# Nanobody substitutions against the Head Tail Connector Protein

Target, the Head Tail Connector Protein (possibly a single domain of it): MLEEIKNYLNITWEDEDIDNKLKSLIEQSKQSIKNLMGADIDFTKNLEMKELLFNRVRYAYNNAIEYFESNFAHEILRLQLQEGVKKLEK

Starting nanobody (VHH): QLQLVESGGGLVQAGGSLRLSCTASGSTFNMGWFRQGPGKEREFVAVINWDGSVTYYVDSVKGRFTISRDNAKNTLYLQMNSLKSEDTAVYYCAAMSRSNLRFAYWGKGTRVTVSS

The site on the target is mostly helical. One stretch contributes N35, L36 and M37, followed by the loop residue G38. Another contributes H74, L77, R78, Q80, L81, Q82, G84, V85, K87 and L88, mixing hydrophobic side chains with polar and basic ones.

Every structure and binding outcome here is computed, and none is measured. Residues are numbered sequentially along each chain, not by an antibody scheme. Each candidate makes one substitution in the incumbent, the best nanobody so far.

## 1. F103->A

The starting nanobody has no reliable pose, so its F103 has no assignable contacts. Is F103->A likely to strengthen binding?

Result: No, the predicted effect is about neutral. The candidate cannot be placed with confidence either, so it reveals little about the ring's role. The starting design remains the incumbent.

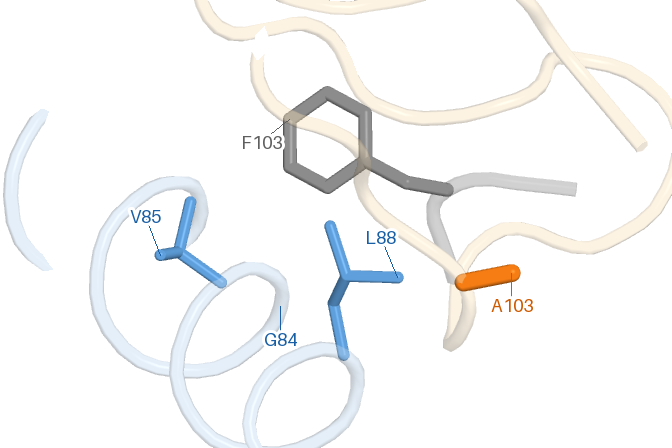
F103->A, with the old side chain in gray, the new one in orange, and target G84, V85 and L88 in blue. Only one of the repeated predictions is pictured each time, with dashes for its possible hydrogen bonds; the text follows the consensus of the predictions, so the two can differ.

## 2. N30->H

Without a dependable pose, the partners of binder N30 are also unknown. Would swapping the incumbent for the N30->H candidate improve binding?

Result: Yes, a predicted improvement. A confident pose appears, with H30 against target L81. The imidazole ring plausibly offers the leucine a broader surface than the amide does. This candidate becomes the incumbent.

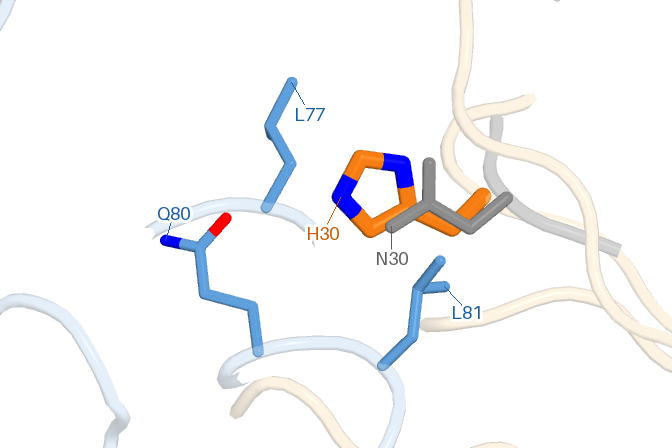
N30->H beside target L77, Q80 and L81.

## 3. F103->Y

Binder F103 now rests on target G84 and L88. Is the F103->Y candidate a poorer binder than the incumbent?

Result: No, it is predicted to be about equivalent. Y103 meets the same residues, suggesting that the ring does the packing and the hydroxyl adds little. The incumbent keeps F103.

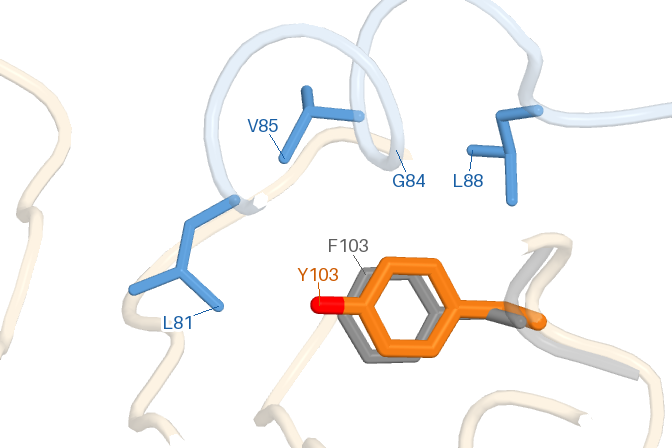
F103->Y with target L81, G84, V85 and L88.

## 4. L101->G

Binder L101 lies against target M37 and forms a backbone hydrogen bond with target K87. Is L101->G predicted to strengthen or weaken binding?

Result: It is predicted to weaken it, and the pose becomes uncertain. Glycine removes the hydrophobic side chain and frees the backbone, either of which could unsettle this loop.

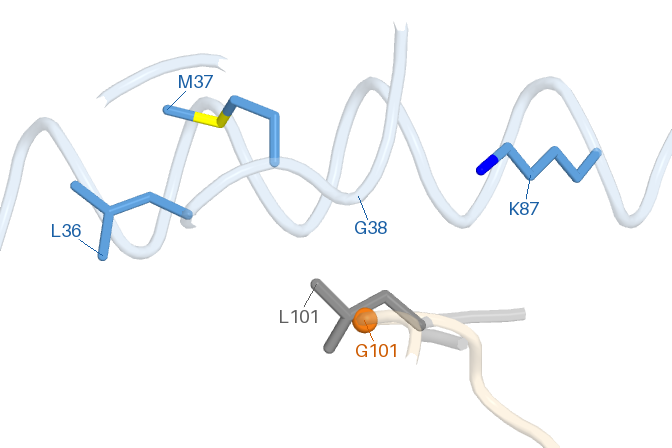
L101->G near target L36, M37, G38 and K87.

## 5. Y56->H

Binder Y56 contacts target Q82. Does Y56->H render the nanobody less effective at binding?

Result: No, it is modelled as about equally effective. H56 meets target H74 and R78 instead, while binder N49 gains target L77 and binder V54 gains target A73. The contacts seem to trade off evenly, and Y56 stays.

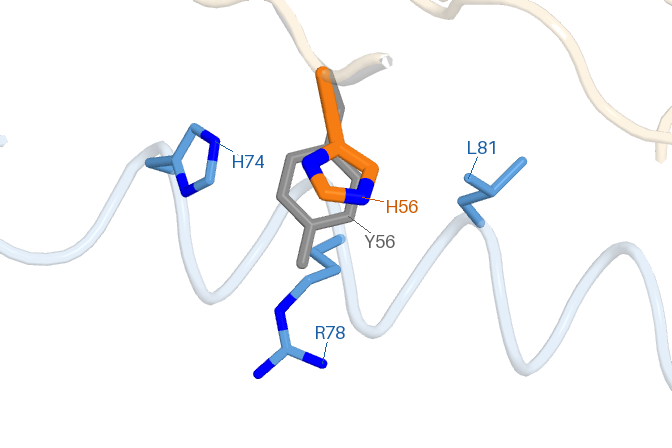
Y56->H with target H74, R78 and L81, the old binder laid onto the new pose.

## 6. Y56->L

The incumbent's Y56 still leans on target Q82. Does Y56->L affect how the nanobody binds?

Result: It seems to: predicted binding improves. L56 keeps target Q82 and also reaches R78 and L81. A branched aliphatic side chain probably fits better against the target's leucine and the carbon stem of its arginine. L56 joins H30 in the incumbent.

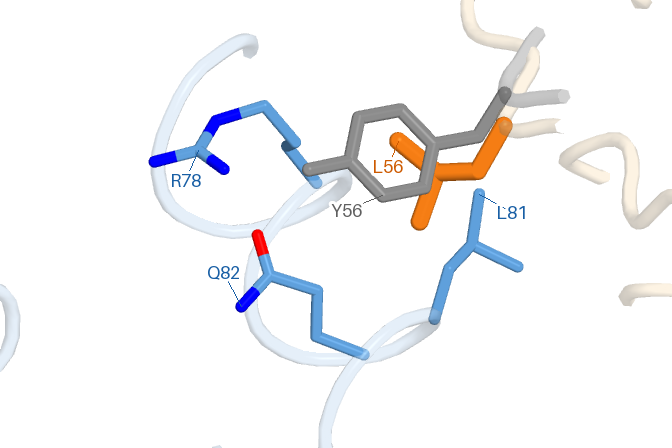
Y56->L alongside target R78, L81 and Q82.

## 7. H30->N

In this incumbent, H30 hydrogen-bonds to target Q80 and sits against target L81. Is the reversion H30->N likely to strengthen binding?

Result: No, it is expected to weaken it. N30 only grazes target L77 and Q80. Binder F44 moves from target V85 to L81, and binder L56 gains target H74 and L77, while binder F34 and V47 lose target L88 and V85 respectively. Histidine may therefore help hold the wider interface in register.

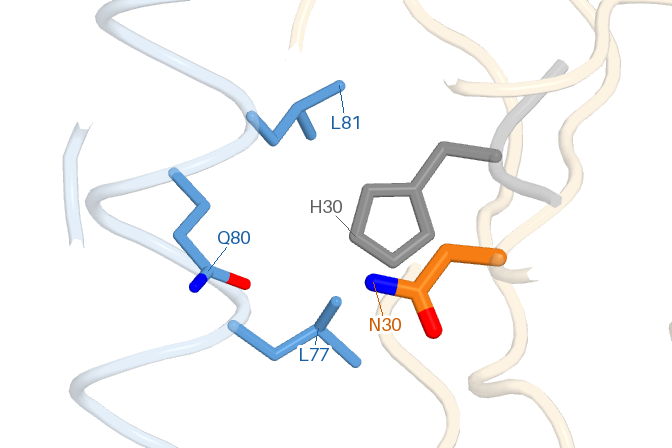
H30->N next to target L77, Q80 and L81.

## 8. M96->T

Binder M96 only brushes target Q80 and G84. Would replacing the incumbent with the M96->T candidate improve binding?

Result: No, a large predicted setback, with no trustworthy pose. Such faint contacts do not explain the loss. Methionine might support the nanobody's own binding loop in a way that the shorter, branched threonine cannot.

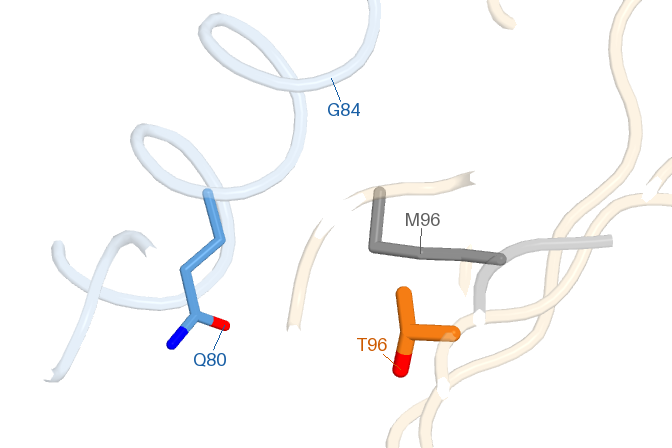
M96->T with target Q80 and G84.

## 9. H30->T

H30->T replaces the ring that engages target Q80 and L81. Is this candidate a poorer binder than the incumbent?

Result: Yes, it is predicted to be far poorer, and it cannot be placed reliably. Threonine can form hydrogen bonds, but it is probably too short to reach the glutamine while covering the leucine.

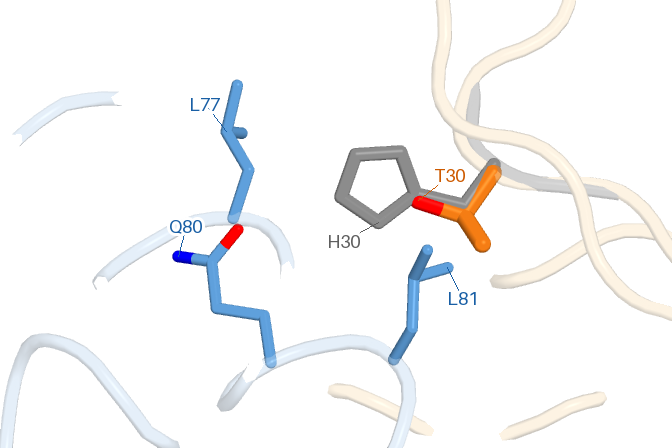
H30->T laid onto the earlier design's pose, with target L77, Q80 and L81.

## 10. V54->L

Binder V54 nestles among target H74, L77, R78 and L81. Is V54->L predicted to strengthen or weaken binding?

Result: It is predicted to weaken it. L54 touches target A73, H74 and L77, giving up R78 and L81. Binder H30 trades target Q80 and L81 for L77, binder F34 loses target L88, and binder E41 approaches the like-charged target E89. The longer side chain appears to push the interface out of alignment.

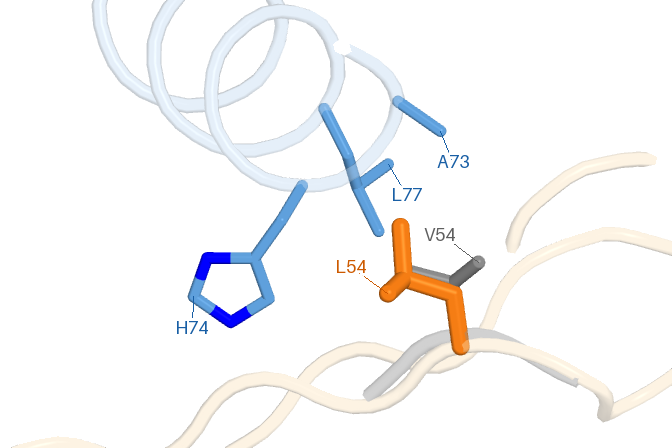
V54->L with target A73, H74 and L77, the old binder laid onto the new pose.

## 11. F103->M

The ring of binder F103 covers target G84 and L88. Does F103->M make the nanobody less effective at binding?

Result: Yes, much less effective in the prediction. The pose shifts, and M103 lands on target L81. Binder H30, F34 and F44 slide from target L81, L88 and V85 to L77, V85 and L81 respectively. A flat ring likely suits the open surface over the target's glycine better than a flexible chain does.

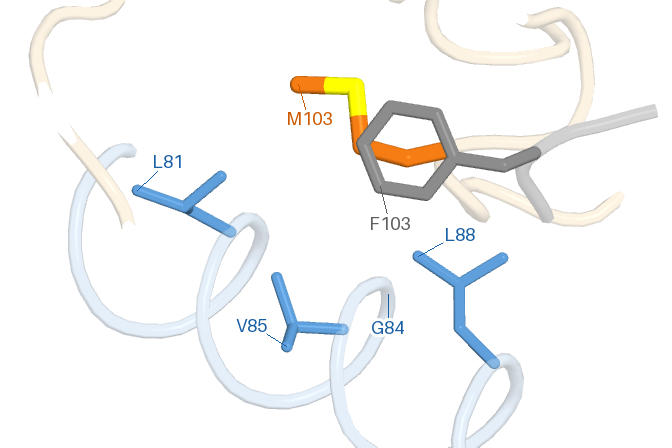
F103->M beside target L81, G84, V85 and L88.

## 12. V54->H

V54->H replaces the valine seated against target H74, L77, R78 and L81. Does it affect binding?

Result: It seems to: computed binding weakens. Of those target residues, H54 retains only H74. Since leucine also fares poorly, this spot probably prefers valine's compact shape to a larger side chain, whether polar or not.

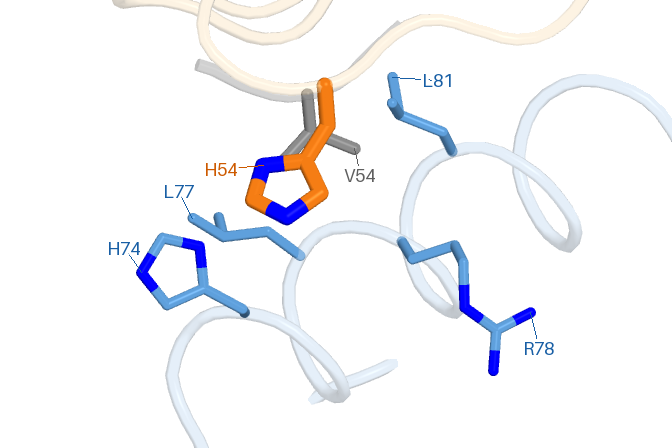
V54->H among target H74, L77, R78 and L81.

## 13. R102->Y

Binder R102 lies against target K87, and both carry a positive charge. Is R102->Y likely to strengthen binding?

Result: No, it is expected to weaken it greatly. Y102 still contacts target K87, so the local packing does not explain the drop. Binder N100 gains a backbone hydrogen bond to K87 and binder L101 gains target L36, but binder H30 leaves target L81 for L77, and binder F44 and V47 lose target V85. Those losses may outweigh the gains.

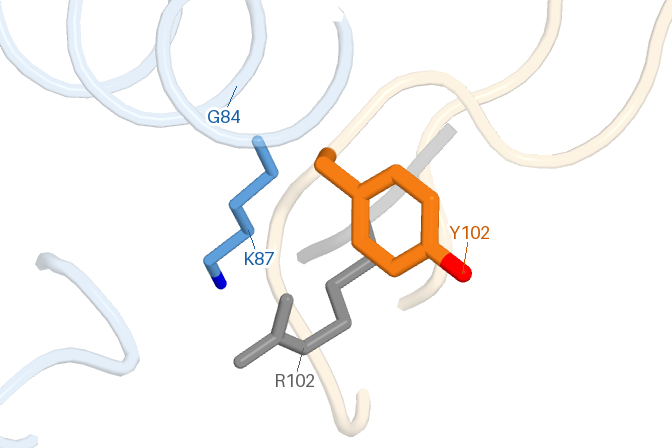
R102->Y near target G84 and K87.

## 14. H30->L

Binder H30 has a polar partner in target Q80 and a hydrophobic one in target L81. Would adopting the H30->L candidate improve binding?

Result: No, a major predicted setback, and no convincing pose emerges. Leucine offers hydrophobic bulk but lacks both the flat ring and the hydrogen-bonding nitrogens, so bulk alone seems insufficient.

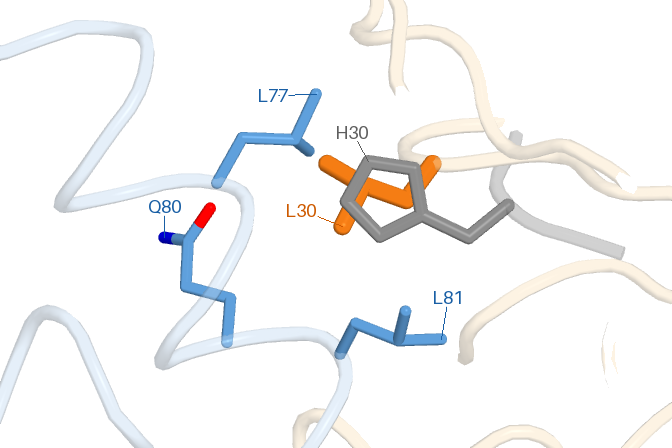
H30->L with target L77, Q80 and L81.

## 15. H30->D

H30->D puts a carboxylate where histidine meets target Q80 and L81. Is this candidate a poorer binder than the incumbent?

Result: Yes, it is modelled as far poorer, again without a reliable pose. Aspartate is short, and its charge is probably costly to bury beside a leucine. Like asparagine, threonine and leucine, it seems unable to match histidine's combination of packing and hydrogen bonding.

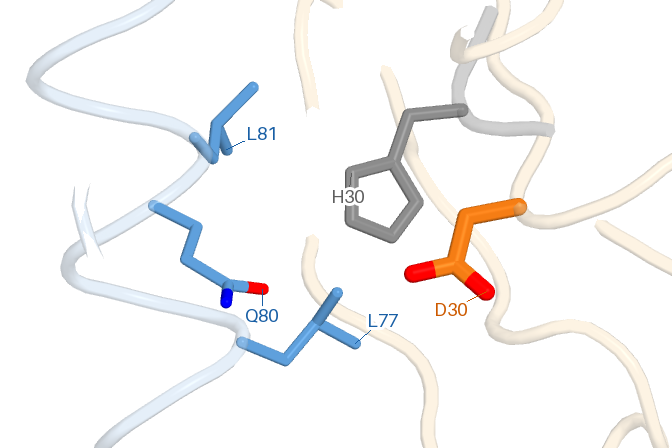
H30->D alongside target L77, Q80 and L81.

## 16. R102->I

R102->I removes the binder's positive charge from its contact with target K87. Is it predicted to strengthen or weaken binding?

Result: It is predicted to weaken it. I102 still touches K87, leaving the cause unclear. With tyrosine and isoleucine both falling short, arginine's length and flexibility may matter more than any repulsion from the lysine.

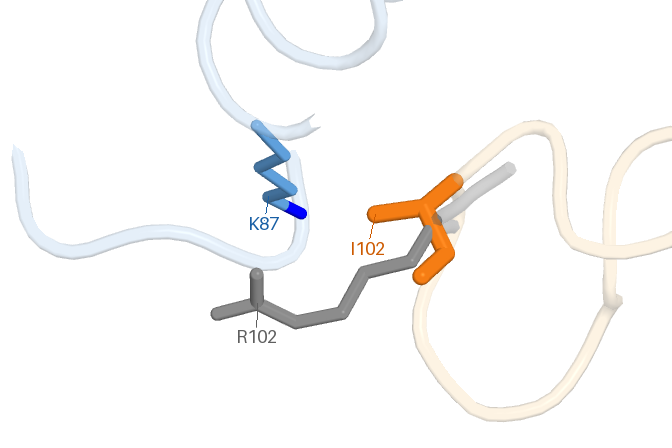
R102->I beside target K87.

## 17. N49->T

Binder N49 makes only glancing contact with target L77 and L81. Does N49->T render the nanobody less effective at binding?

Result: No, it is predicted to be far more effective. T49 settles against both leucines. Its methyl group likely complements this hydrophobic patch better than a polar amide does. The incumbent now carries T49 along with H30 and L56.

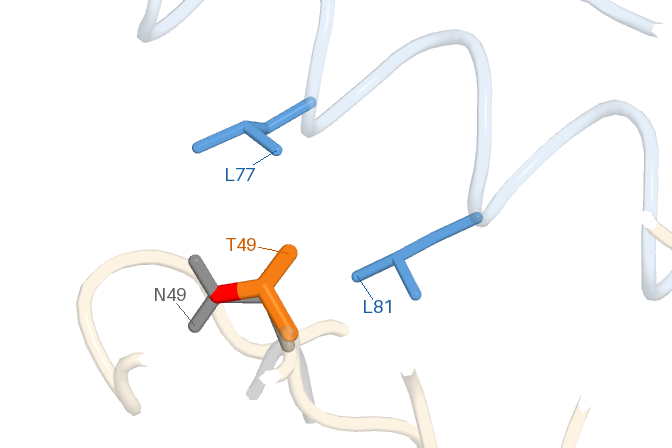
N49->T with target L77 and L81.

## 18. L101->F

Binder L101 now contacts target M37 and G38, with a backbone hydrogen bond to target K87. Does L101->F affect how the nanobody binds?

Result: It seems to: predicted binding weakens. F101 keeps these interactions and adds target L36 and Q80, so the contacts alone do not account for the result. The ring may crowd a space that leucine fills and glycine leaves empty.

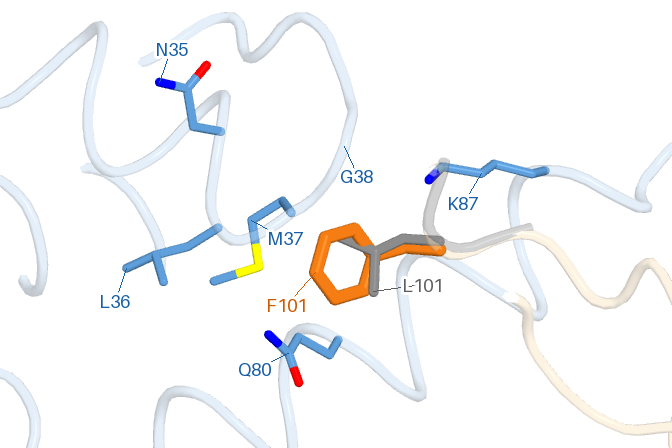
L101->F among target N35, L36, M37, G38, Q80 and K87.

## 19. L56->Y

Binder L56 now rests against target L81 and Q82. Is the reversion L56->Y likely to strengthen binding?

Result: No, it is expected to weaken it sharply. Y56 keeps target Q82 but loses L81. This suggests that the leucine-to-leucine contact matters even with binder T49 in place, and the incumbent stands.

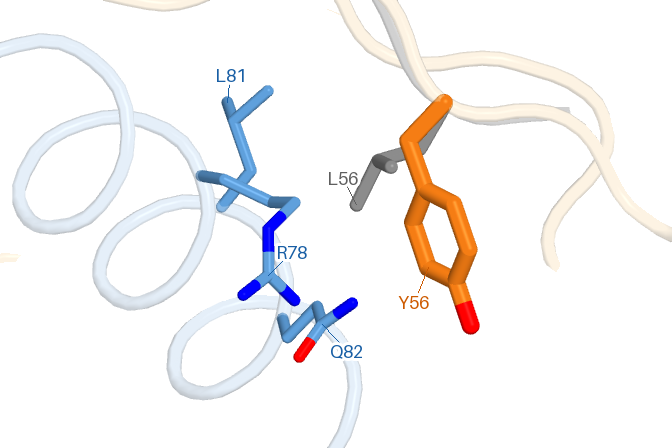
L56->Y near target R78, L81 and Q82.

## The best design and what the target wants

The best design is N30->H/N49->T/Y56->L, which has a confidently modelled interface and is predicted to bind far better than the start.

Its sequence: QLQLVESGGGLVQAGGSLRLSCTASGSTFHMGWFRQGPGKEREFVAVITWDGSVTLYVDSVKGRFTISRDNAKNTLYLQMNSLKSEDTAVYYCAAMSRSNLRFAYWGKGTRVTVSS

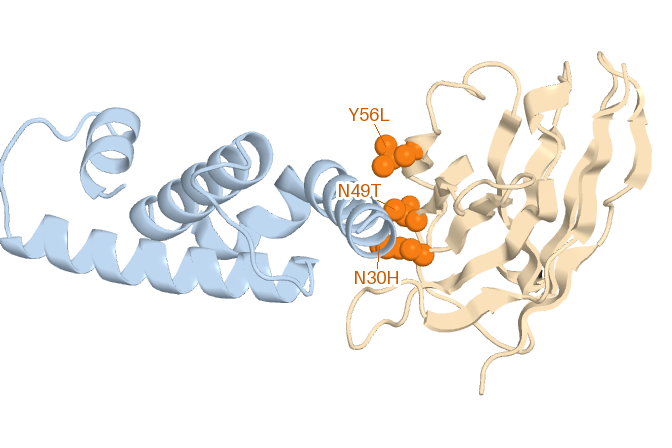
The whole final complex, with the target in pale blue, the binder in pale orange and the side chains that differ from the start as orange spheres.

The predictions favor a binder that surrounds target L81 with closely fitting side chains. On the nanobody, that means histidine at 30, which also hydrogen-bonds to target Q80, threonine at 49, compact valine at 54 and leucine at 56.

Further along the target helix, they favor an aromatic ring at binder position 103, either phenylalanine or tyrosine, over target G84 and L88. Binder F34 and W106 also cover target L88, while binder F44 and V47 cover target V85, though no candidate tests these positions. Binder L101 fits against target M37 and G38, and both it and binder N100 form backbone hydrogen bonds with target K87.

The predictions disfavor every tested replacement for binder H30, larger side chains at 54, tyrosine at 56, glycine or phenylalanine at 101, and methionine at 103. They also favor keeping binder M96 and R102, so a faint contact or a nearby like charge is not enough to mark a residue as expendable.